Side-chain replacements in a nanobody against a RelE/StbE family toxin

The target was a type II toxin-antitoxin system mRNA interferase toxin of the RelE/StbE family, from the Parcubacteria group.

Its sequence was: MHILYHKDFKKDYKKAPKKVREQFKERRTLFEQDRAHPLLEDHPLKQNWQGTRSFNINCDWRVVYRLLAEGVVEIVAMGTHHQLYGK

The starting nanobody, numbered sequentially along the chain, was: QVQLQESGGGLVQAGGSLRLSCAAAGRTSRLYAMGWFRQAPGKEREFVGTMELRTGKTYYADSVKGRFIISRDNAKNTVYLQMNSLKPEDTAVYYCAAIKLGEDPVLQEWYWGQGTQVTVSS

Folding the sequences together gives this model.
Amino acid sequence: MHILYHKDFKKDYKKAPKKVREQFKERRTLFEQDRAHPLLEDHPLKQNWQGTRSFNINCDWRVVYRLLAEGVVEIVAMGTHHQLYGK
Amino acid sequence: QVQLQESGGGLVQAGGSLRLSCAAAGRTSRLYAMGWFRQAPGKEREFVGTMELRTGKTYYADSVKGRFIISRDNAKNTVYLQMNSLKPEDTAVYYCAAIKLGEDPVLQEWYWGQGTQVTVSS
Repeated sequence: MHILYHKDFKKDYKKAPKKVREQFKERRTLFEQDRAHPLLEDHPLKQNWQGTRSFNINCDWRVVYRLLAEGVVEIVAMGTHHQLYGK
Repeated sequence: QVQLQESGGGLVQAGGSLRLSCAAAGRTSRLYAMGWFRQAPGKEREFVGTMELRTGKTYYADSVKGRFIISRDNAKNTVYLQMNSLKPEDTAVYYCAAIKLGEDPVLQEWYWGQGTQVTVSS
């Protein structure tokens, strides 16, 4: 799997707490091994995020990503449920 | 730190072929990947294909798979995009991109060429 990081994600990552950044790295490894792993809760997003997917970092923090091609993923955002979806 | 120069763009009729080149200069040691993106007027930049430089493994967008081929020279500083069976929808500015891994791999260092125009007439 080939992972690309969008500039917007890099900004999100730098602003995230250190603990969340470490949890992201662990979940990224799991995502690379088995995208269908139950802990990820990988699923497509709708509305403002149409055409993207999400996986969990932890109970609150999410990664938003896009499938560019077979084996190529672009991570476009990271944030809490509130930060990404509002409300 | 890394300079990329595309060449080989131009005007071609539908069904024709073009070969783009991207030469990397500067601090090119430890480049992780090189590849191609394209942007048509009024659209977002679109992934075309990439090559992982250590393994030579290639990845292509579905829209170009089977028609476009990424290769490199043995010096590993130049990558090519062979574009076959070109269609009017392939018309775009094509950008070479290179990725260098930083100390934190999440913080990928991206380098972009200036772009080369490809125009496919029907």

All structures and effects on binding described here were estimated by modeling, and none was tested in an experiment.

We begin with D104H, L107Q and Q108W in the nanobody's CDR3, a combination predicted to be severely damaging. Originally, D104 formed a salt bridge with target K25 and a hydrogen bond with Y13, L107 lay against the target helix at K10, Y13 and K14, and Q108 hydrogen-bonded to the backbone of target I3 and Y5. The variant could not be placed reliably on the toxin. Losing the negative charge was one plausible cost, but the three effects could not be separated.

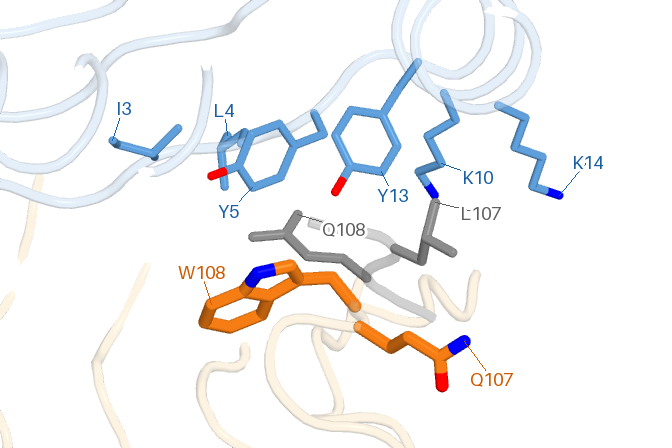
Q108W and L107Q are laid onto the starting pose, with old side chains gray, new ones orange, and target residues including Y5, K10 and Y13 blue. These views use one predicted model apiece and draw its polar contacts as dashes; some don't hold up in repeat predictions, and the text doesn't count them.

P105V, also in CDR3, was predicted to be neutral. Proline only grazed target Y5, and valine only grazed Y5 and R28, while nanobody L107 lost its contact with target Y13. Valine apparently found little to grip, and the starting design remained the incumbent.

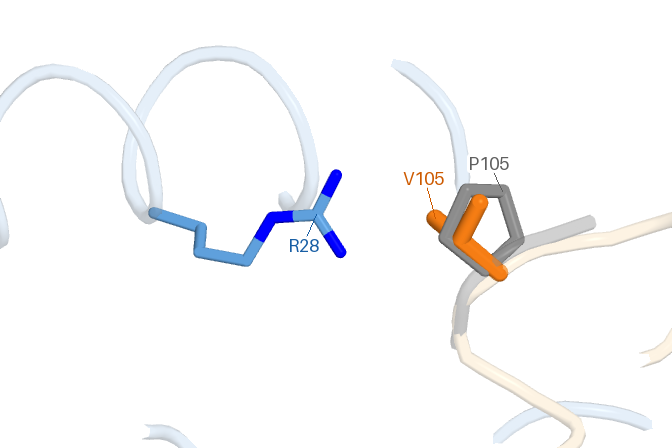
P105V is shown with target R28.

The next variant combined Y32F in CDR1 with V106T and Q108R in CDR3. Predicted binding was far weaker. Y32 had hydrogen-bonded to target H2, and V106 had nestled among the target's aromatic Y5, F9, Y13 and F24. A polar threonine might suit that patch poorly, and arginine might be repelled by target K10, but no dependable pose emerged to test either idea.

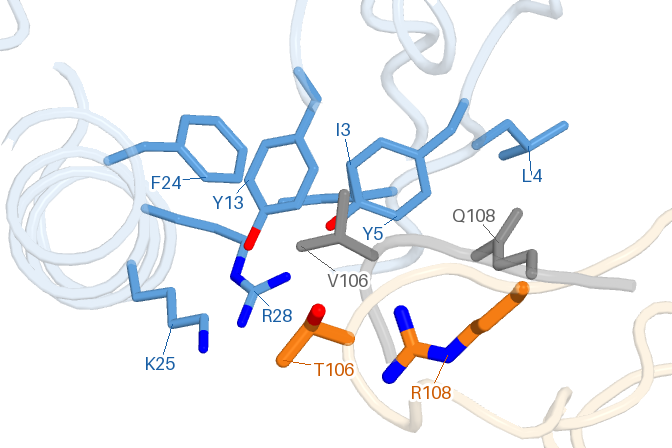
V106T and Q108R appear with target residues including Y5, Y13 and F24.

With Y59K alone, in CDR2, the nanobody was predicted to bind much more weakly. The tyrosine had rested against target H2, G71 and V72. The new arrangement was uncertain, but a flexible, charged lysine probably could not cover that surface as a broad ring did.

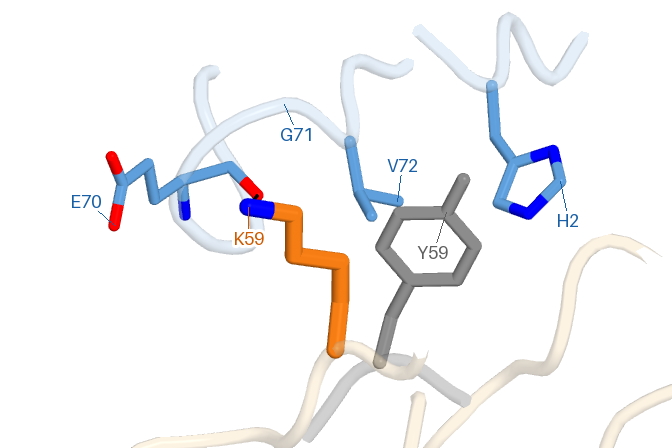
Y59K is shown with target H2, E70, G71 and V72.

Q108W by itself was predicted to be deleterious. Glutamine's amide can both donate and accept hydrogen bonds, which suited the backbone of the target strand at I3 and Y5. Tryptophan probably could not reproduce that pairing, although the model gave no trustworthy position for it.

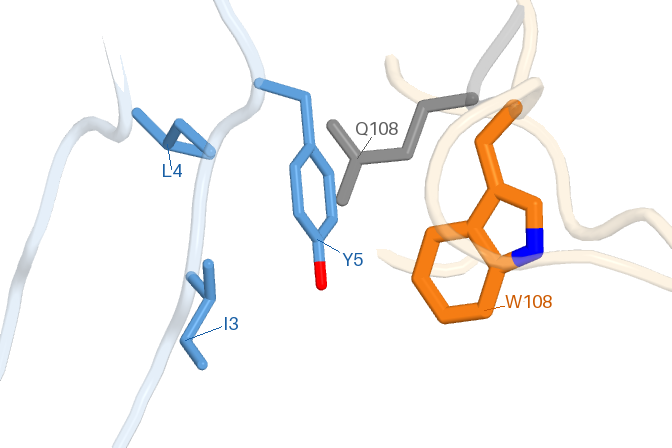
Q108W appears beside target I3, L4 and Y5.

Pairing E52L in CDR2 with Q108Y was predicted to be strongly deleterious. E52 had made no consistent contact, so the evident sacrifice was again glutamine's bonding to the target strand. With no convincing pose, however, neither replacement could be blamed individually.

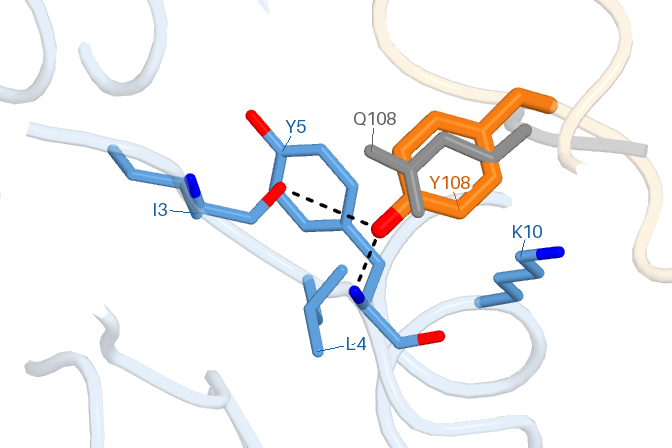
Q108Y is shown with target I3, L4, Y5 and K10.

For Y59N, predicted binding was weaker. Asparagine still touched target V72 and gained a hydrogen bond to the backbone of E70, but it gave up the contacts with H2 and G71. Taken with the lysine result, this suggested that the ring's coverage was worth more than the new polar contact.

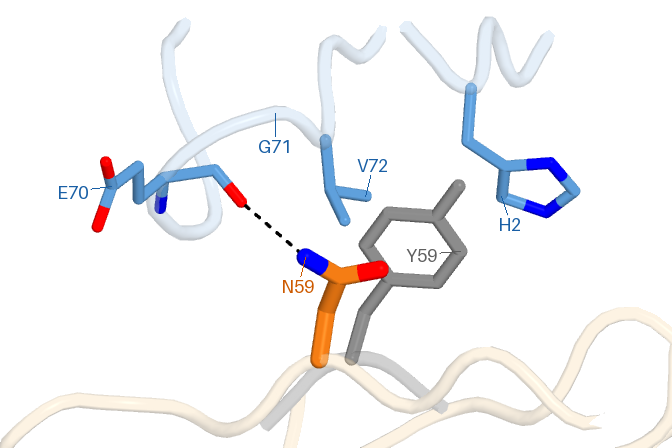
Y59N appears with target H2, E70, G71 and V72.

Then came E52L and Q108Y together with L101G in CDR3. This variant was predicted to bind more tightly and became the incumbent. L52 now lay against target H2. Y108 kept a backbone hydrogen bond to target K10 but lacked glutamine's strand contacts. Nanobody Y32 also lost its hydrogen bond to target H2, and L107 its contact with target K10.

Notice that only L101G separated this variant from the earlier E52L and Q108Y pair. Glycine therefore made the difference in this background, although position 101 had no stable target contact before or after. Perhaps it let CDR3 bend to accommodate the tyrosine, but the contacts alone did not explain the gain.

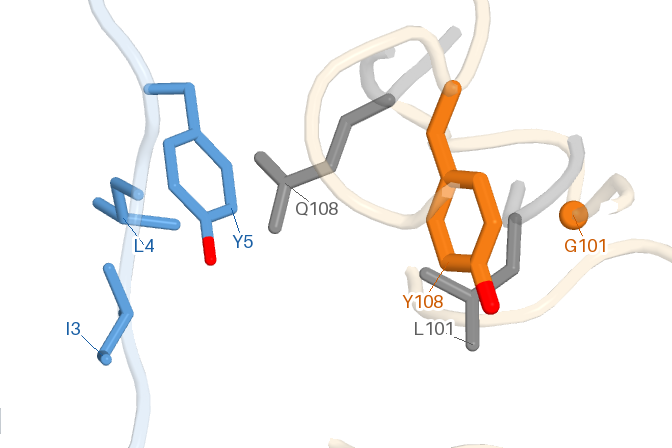
Q108Y and L101G are shown with target I3, L4 and Y5.

On this new incumbent, L52E and T55P in CDR2, along with Y108E, were predicted to be damaging. E52 still touched target H2, position 55 remained off the interface, and E108 kept the backbone bond to target K10 while adding contact with Y5. These contacts offered no clear reason for the decline.

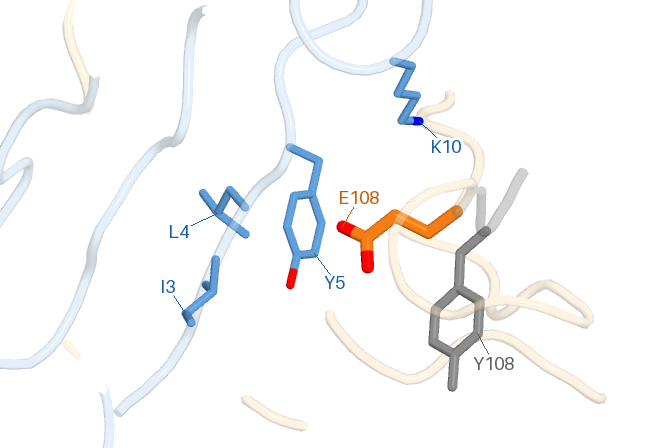
Y108E appears with target I3, L4, Y5 and K10.

Predicted binding was far weaker with L52T and V106F. Leucine had touched target H2, while valine had fitted among target Y5, F9, K10, Y13 and F24. The variant had no well-defined placement. Phenylalanine may have overfilled that space, though threonine at position 52 could also have contributed.

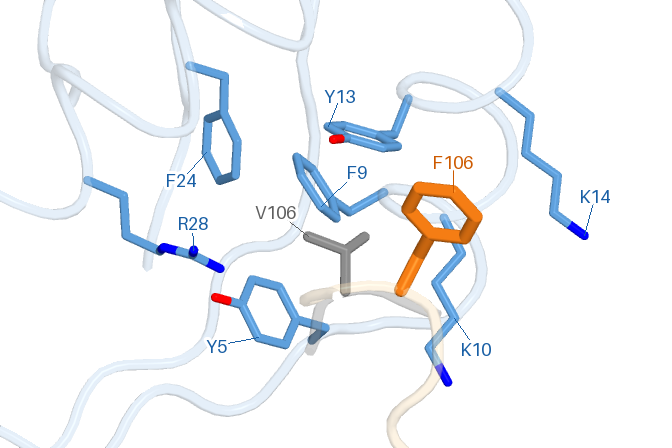
V106F is shown with target residues including Y5, F9, Y13 and F24.

Y32F, now on its own, was predicted to be highly deleterious. Tyrosine had sat against target H2, whereas phenylalanine scarcely reached it, and a new salt bridge from nanobody E44 to target R66 did not compensate. The incumbent already lacked the Y32 hydrogen bond, so breaking that bond was not the explanation. The hydroxyl may instead have helped position the ring or its loop.

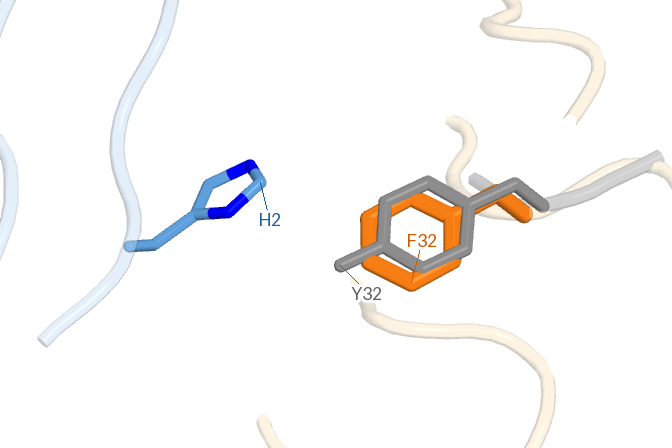
Y32F appears beside target H2.

A variant carrying Y108D and W110L, both in CDR3, was predicted to bind more weakly. Aspartate preserved the backbone bond to target K10, but leucine lost tryptophan's contact with target L4, and nanobody D104 no longer packed against target Y13. Reduced packing was a plausible cause, though it could not be assigned to one replacement.

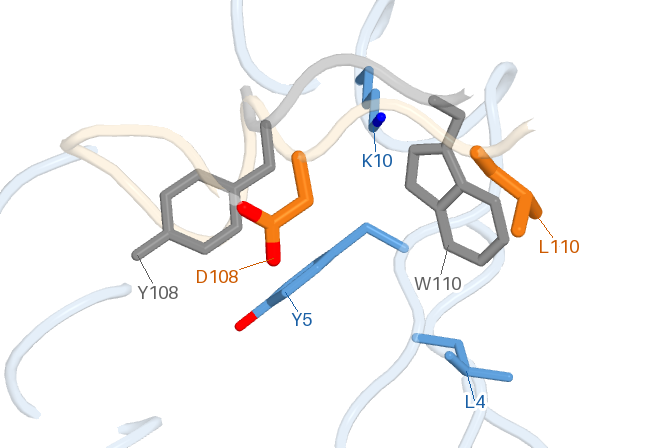
Y108D and W110L are shown with target L4, Y5 and K10.

Combining L52R with W110L was predicted to be severely damaging. The original side chains had touched target H2 and L4, respectively, and the variant yielded no reliable pose. A long, positive arginine may have fitted poorly beside the histidine, compounding any packing lost with tryptophan.

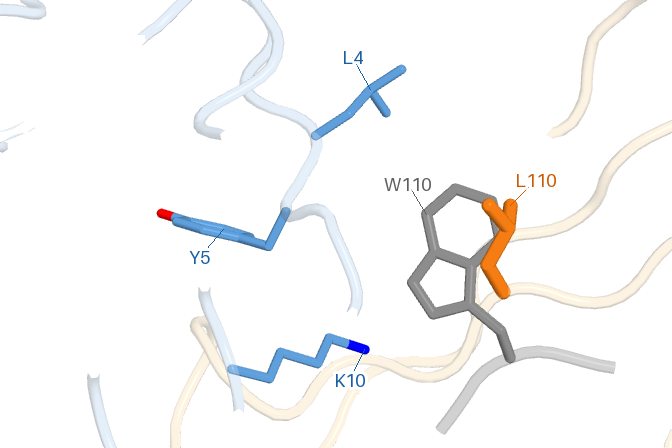
W110L appears with target L4, Y5 and K10.

I99E, near the start of CDR3, was predicted to be beneficial and was carried forward. Isoleucine had merely brushed target L4, whereas glutamate hydrogen-bonded to target H2, whose ring is a natural partner for a carboxylate. The pose also shifted. Nanobody T50 gained packing and a hydrogen bond with target H2, Y59 bonded to the backbone of target M1, and V106 lost contact with target Y5 and F9. Better anchoring of the toxin's N-terminus seemed to outweigh those losses.

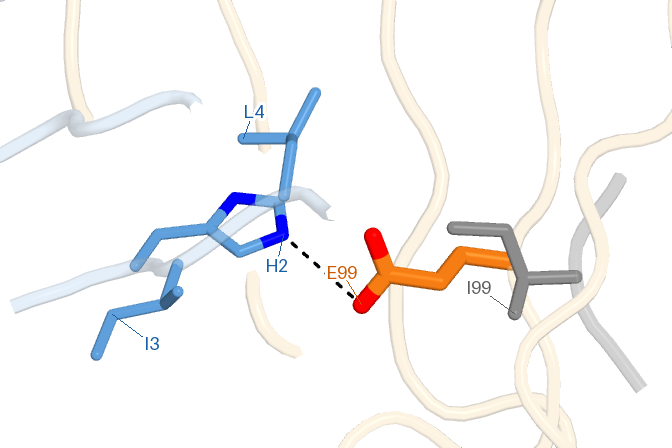
I99E is shown with target H2, I3 and L4.

Next, L107D and W110K were predicted to be advantageous, and both joined the incumbent. Position 107 by now made no lasting contact as either leucine or aspartate. Lysine traded tryptophan's contact with target L4 for a salt bridge with target E74. Nanobody E99 picked up the packing on L4, E109 paired with target K10, and Y32 settled against target H2, although T50 left H2 and V106 left target Y13. The new charge pairs plausibly explained the gain, but neither replacement was tested alone.

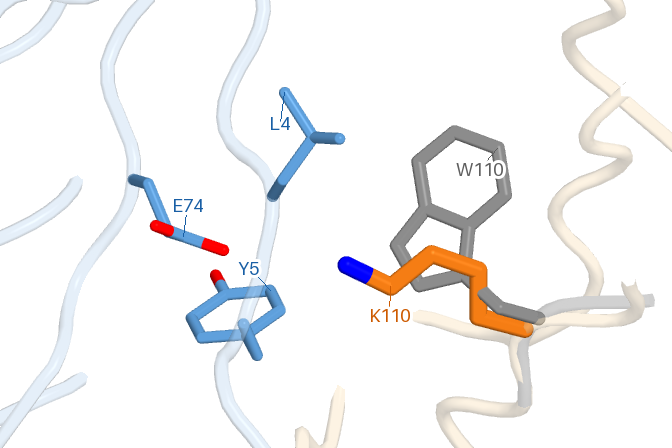
W110K appears with target L4, Y5 and E74.

Y108Q restored the original glutamine, and predicted binding was weaker. In this incumbent, tyrosine lay against target L4 and Y5, while glutamine retained only Y5 and the backbone bond to K10, without recovering its original strand hydrogen bonds. Nanobody V106 regained target Y13, but the salt bridges from E109 and K110 disappeared. Tyrosine stayed, and its ring probably helped hold that stretch of CDR3 in place.

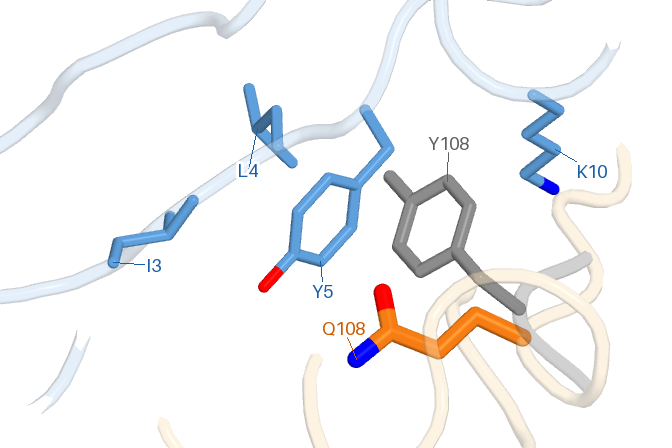
Y108Q is shown with target I3, L4, Y5 and K10.

The best design thus carried E52L, I99E, L101G, L107D, Q108Y and W110K. It had a confidently modeled interface and was predicted to bind far more tightly than the starting nanobody.

Its sequence was: QVQLQESGGGLVQAGGSLRLSCAAAGRTSRLYAMGWFRQAPGKEREFVGTMLLRTGKTYYADSVKGRFIISRDNAKNTVYLQMNSLKPEDTAVYYCAAEKGGEDPVDYEKYWGQGTQVTVSS

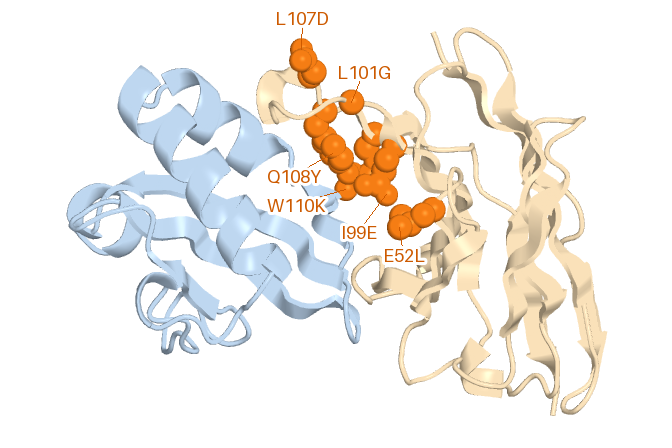
The final complex shows the target in pale blue and the nanobody in pale orange, with side chains that differ from the start as orange spheres.

So what did this target want from a binder? The predictions favored surrounding target H2 with tyrosines at nanobody positions 32 and 59 and a hydrogen-bonding glutamate at 99, accompanied by leucine at 52. In CDR3, they favored tyrosine at 108 against target L4 and Y5, in company with glycine at 101. Compact nonpolar residues met the target's helices, with P105 finally occupying the aromatic patch and V106 touching target K14. Framework F37 covered target L4, and F47 covered target L68, A69 and V72. Complementary charges completed the modeled interface, pairing nanobody E44, K65, D104, E109 and K110 with target R66, E70, K25, K10 and E74, respectively.

The predictions argued most directly against phenylalanine at 32, lysine or asparagine at 59, tryptophan at 108 in the starting loop, and a return to glutamine there in the final one. Histidine at 104, threonine or phenylalanine at 106, and leucine at 110 also looked worth avoiding, though each was seen only alongside other replacements.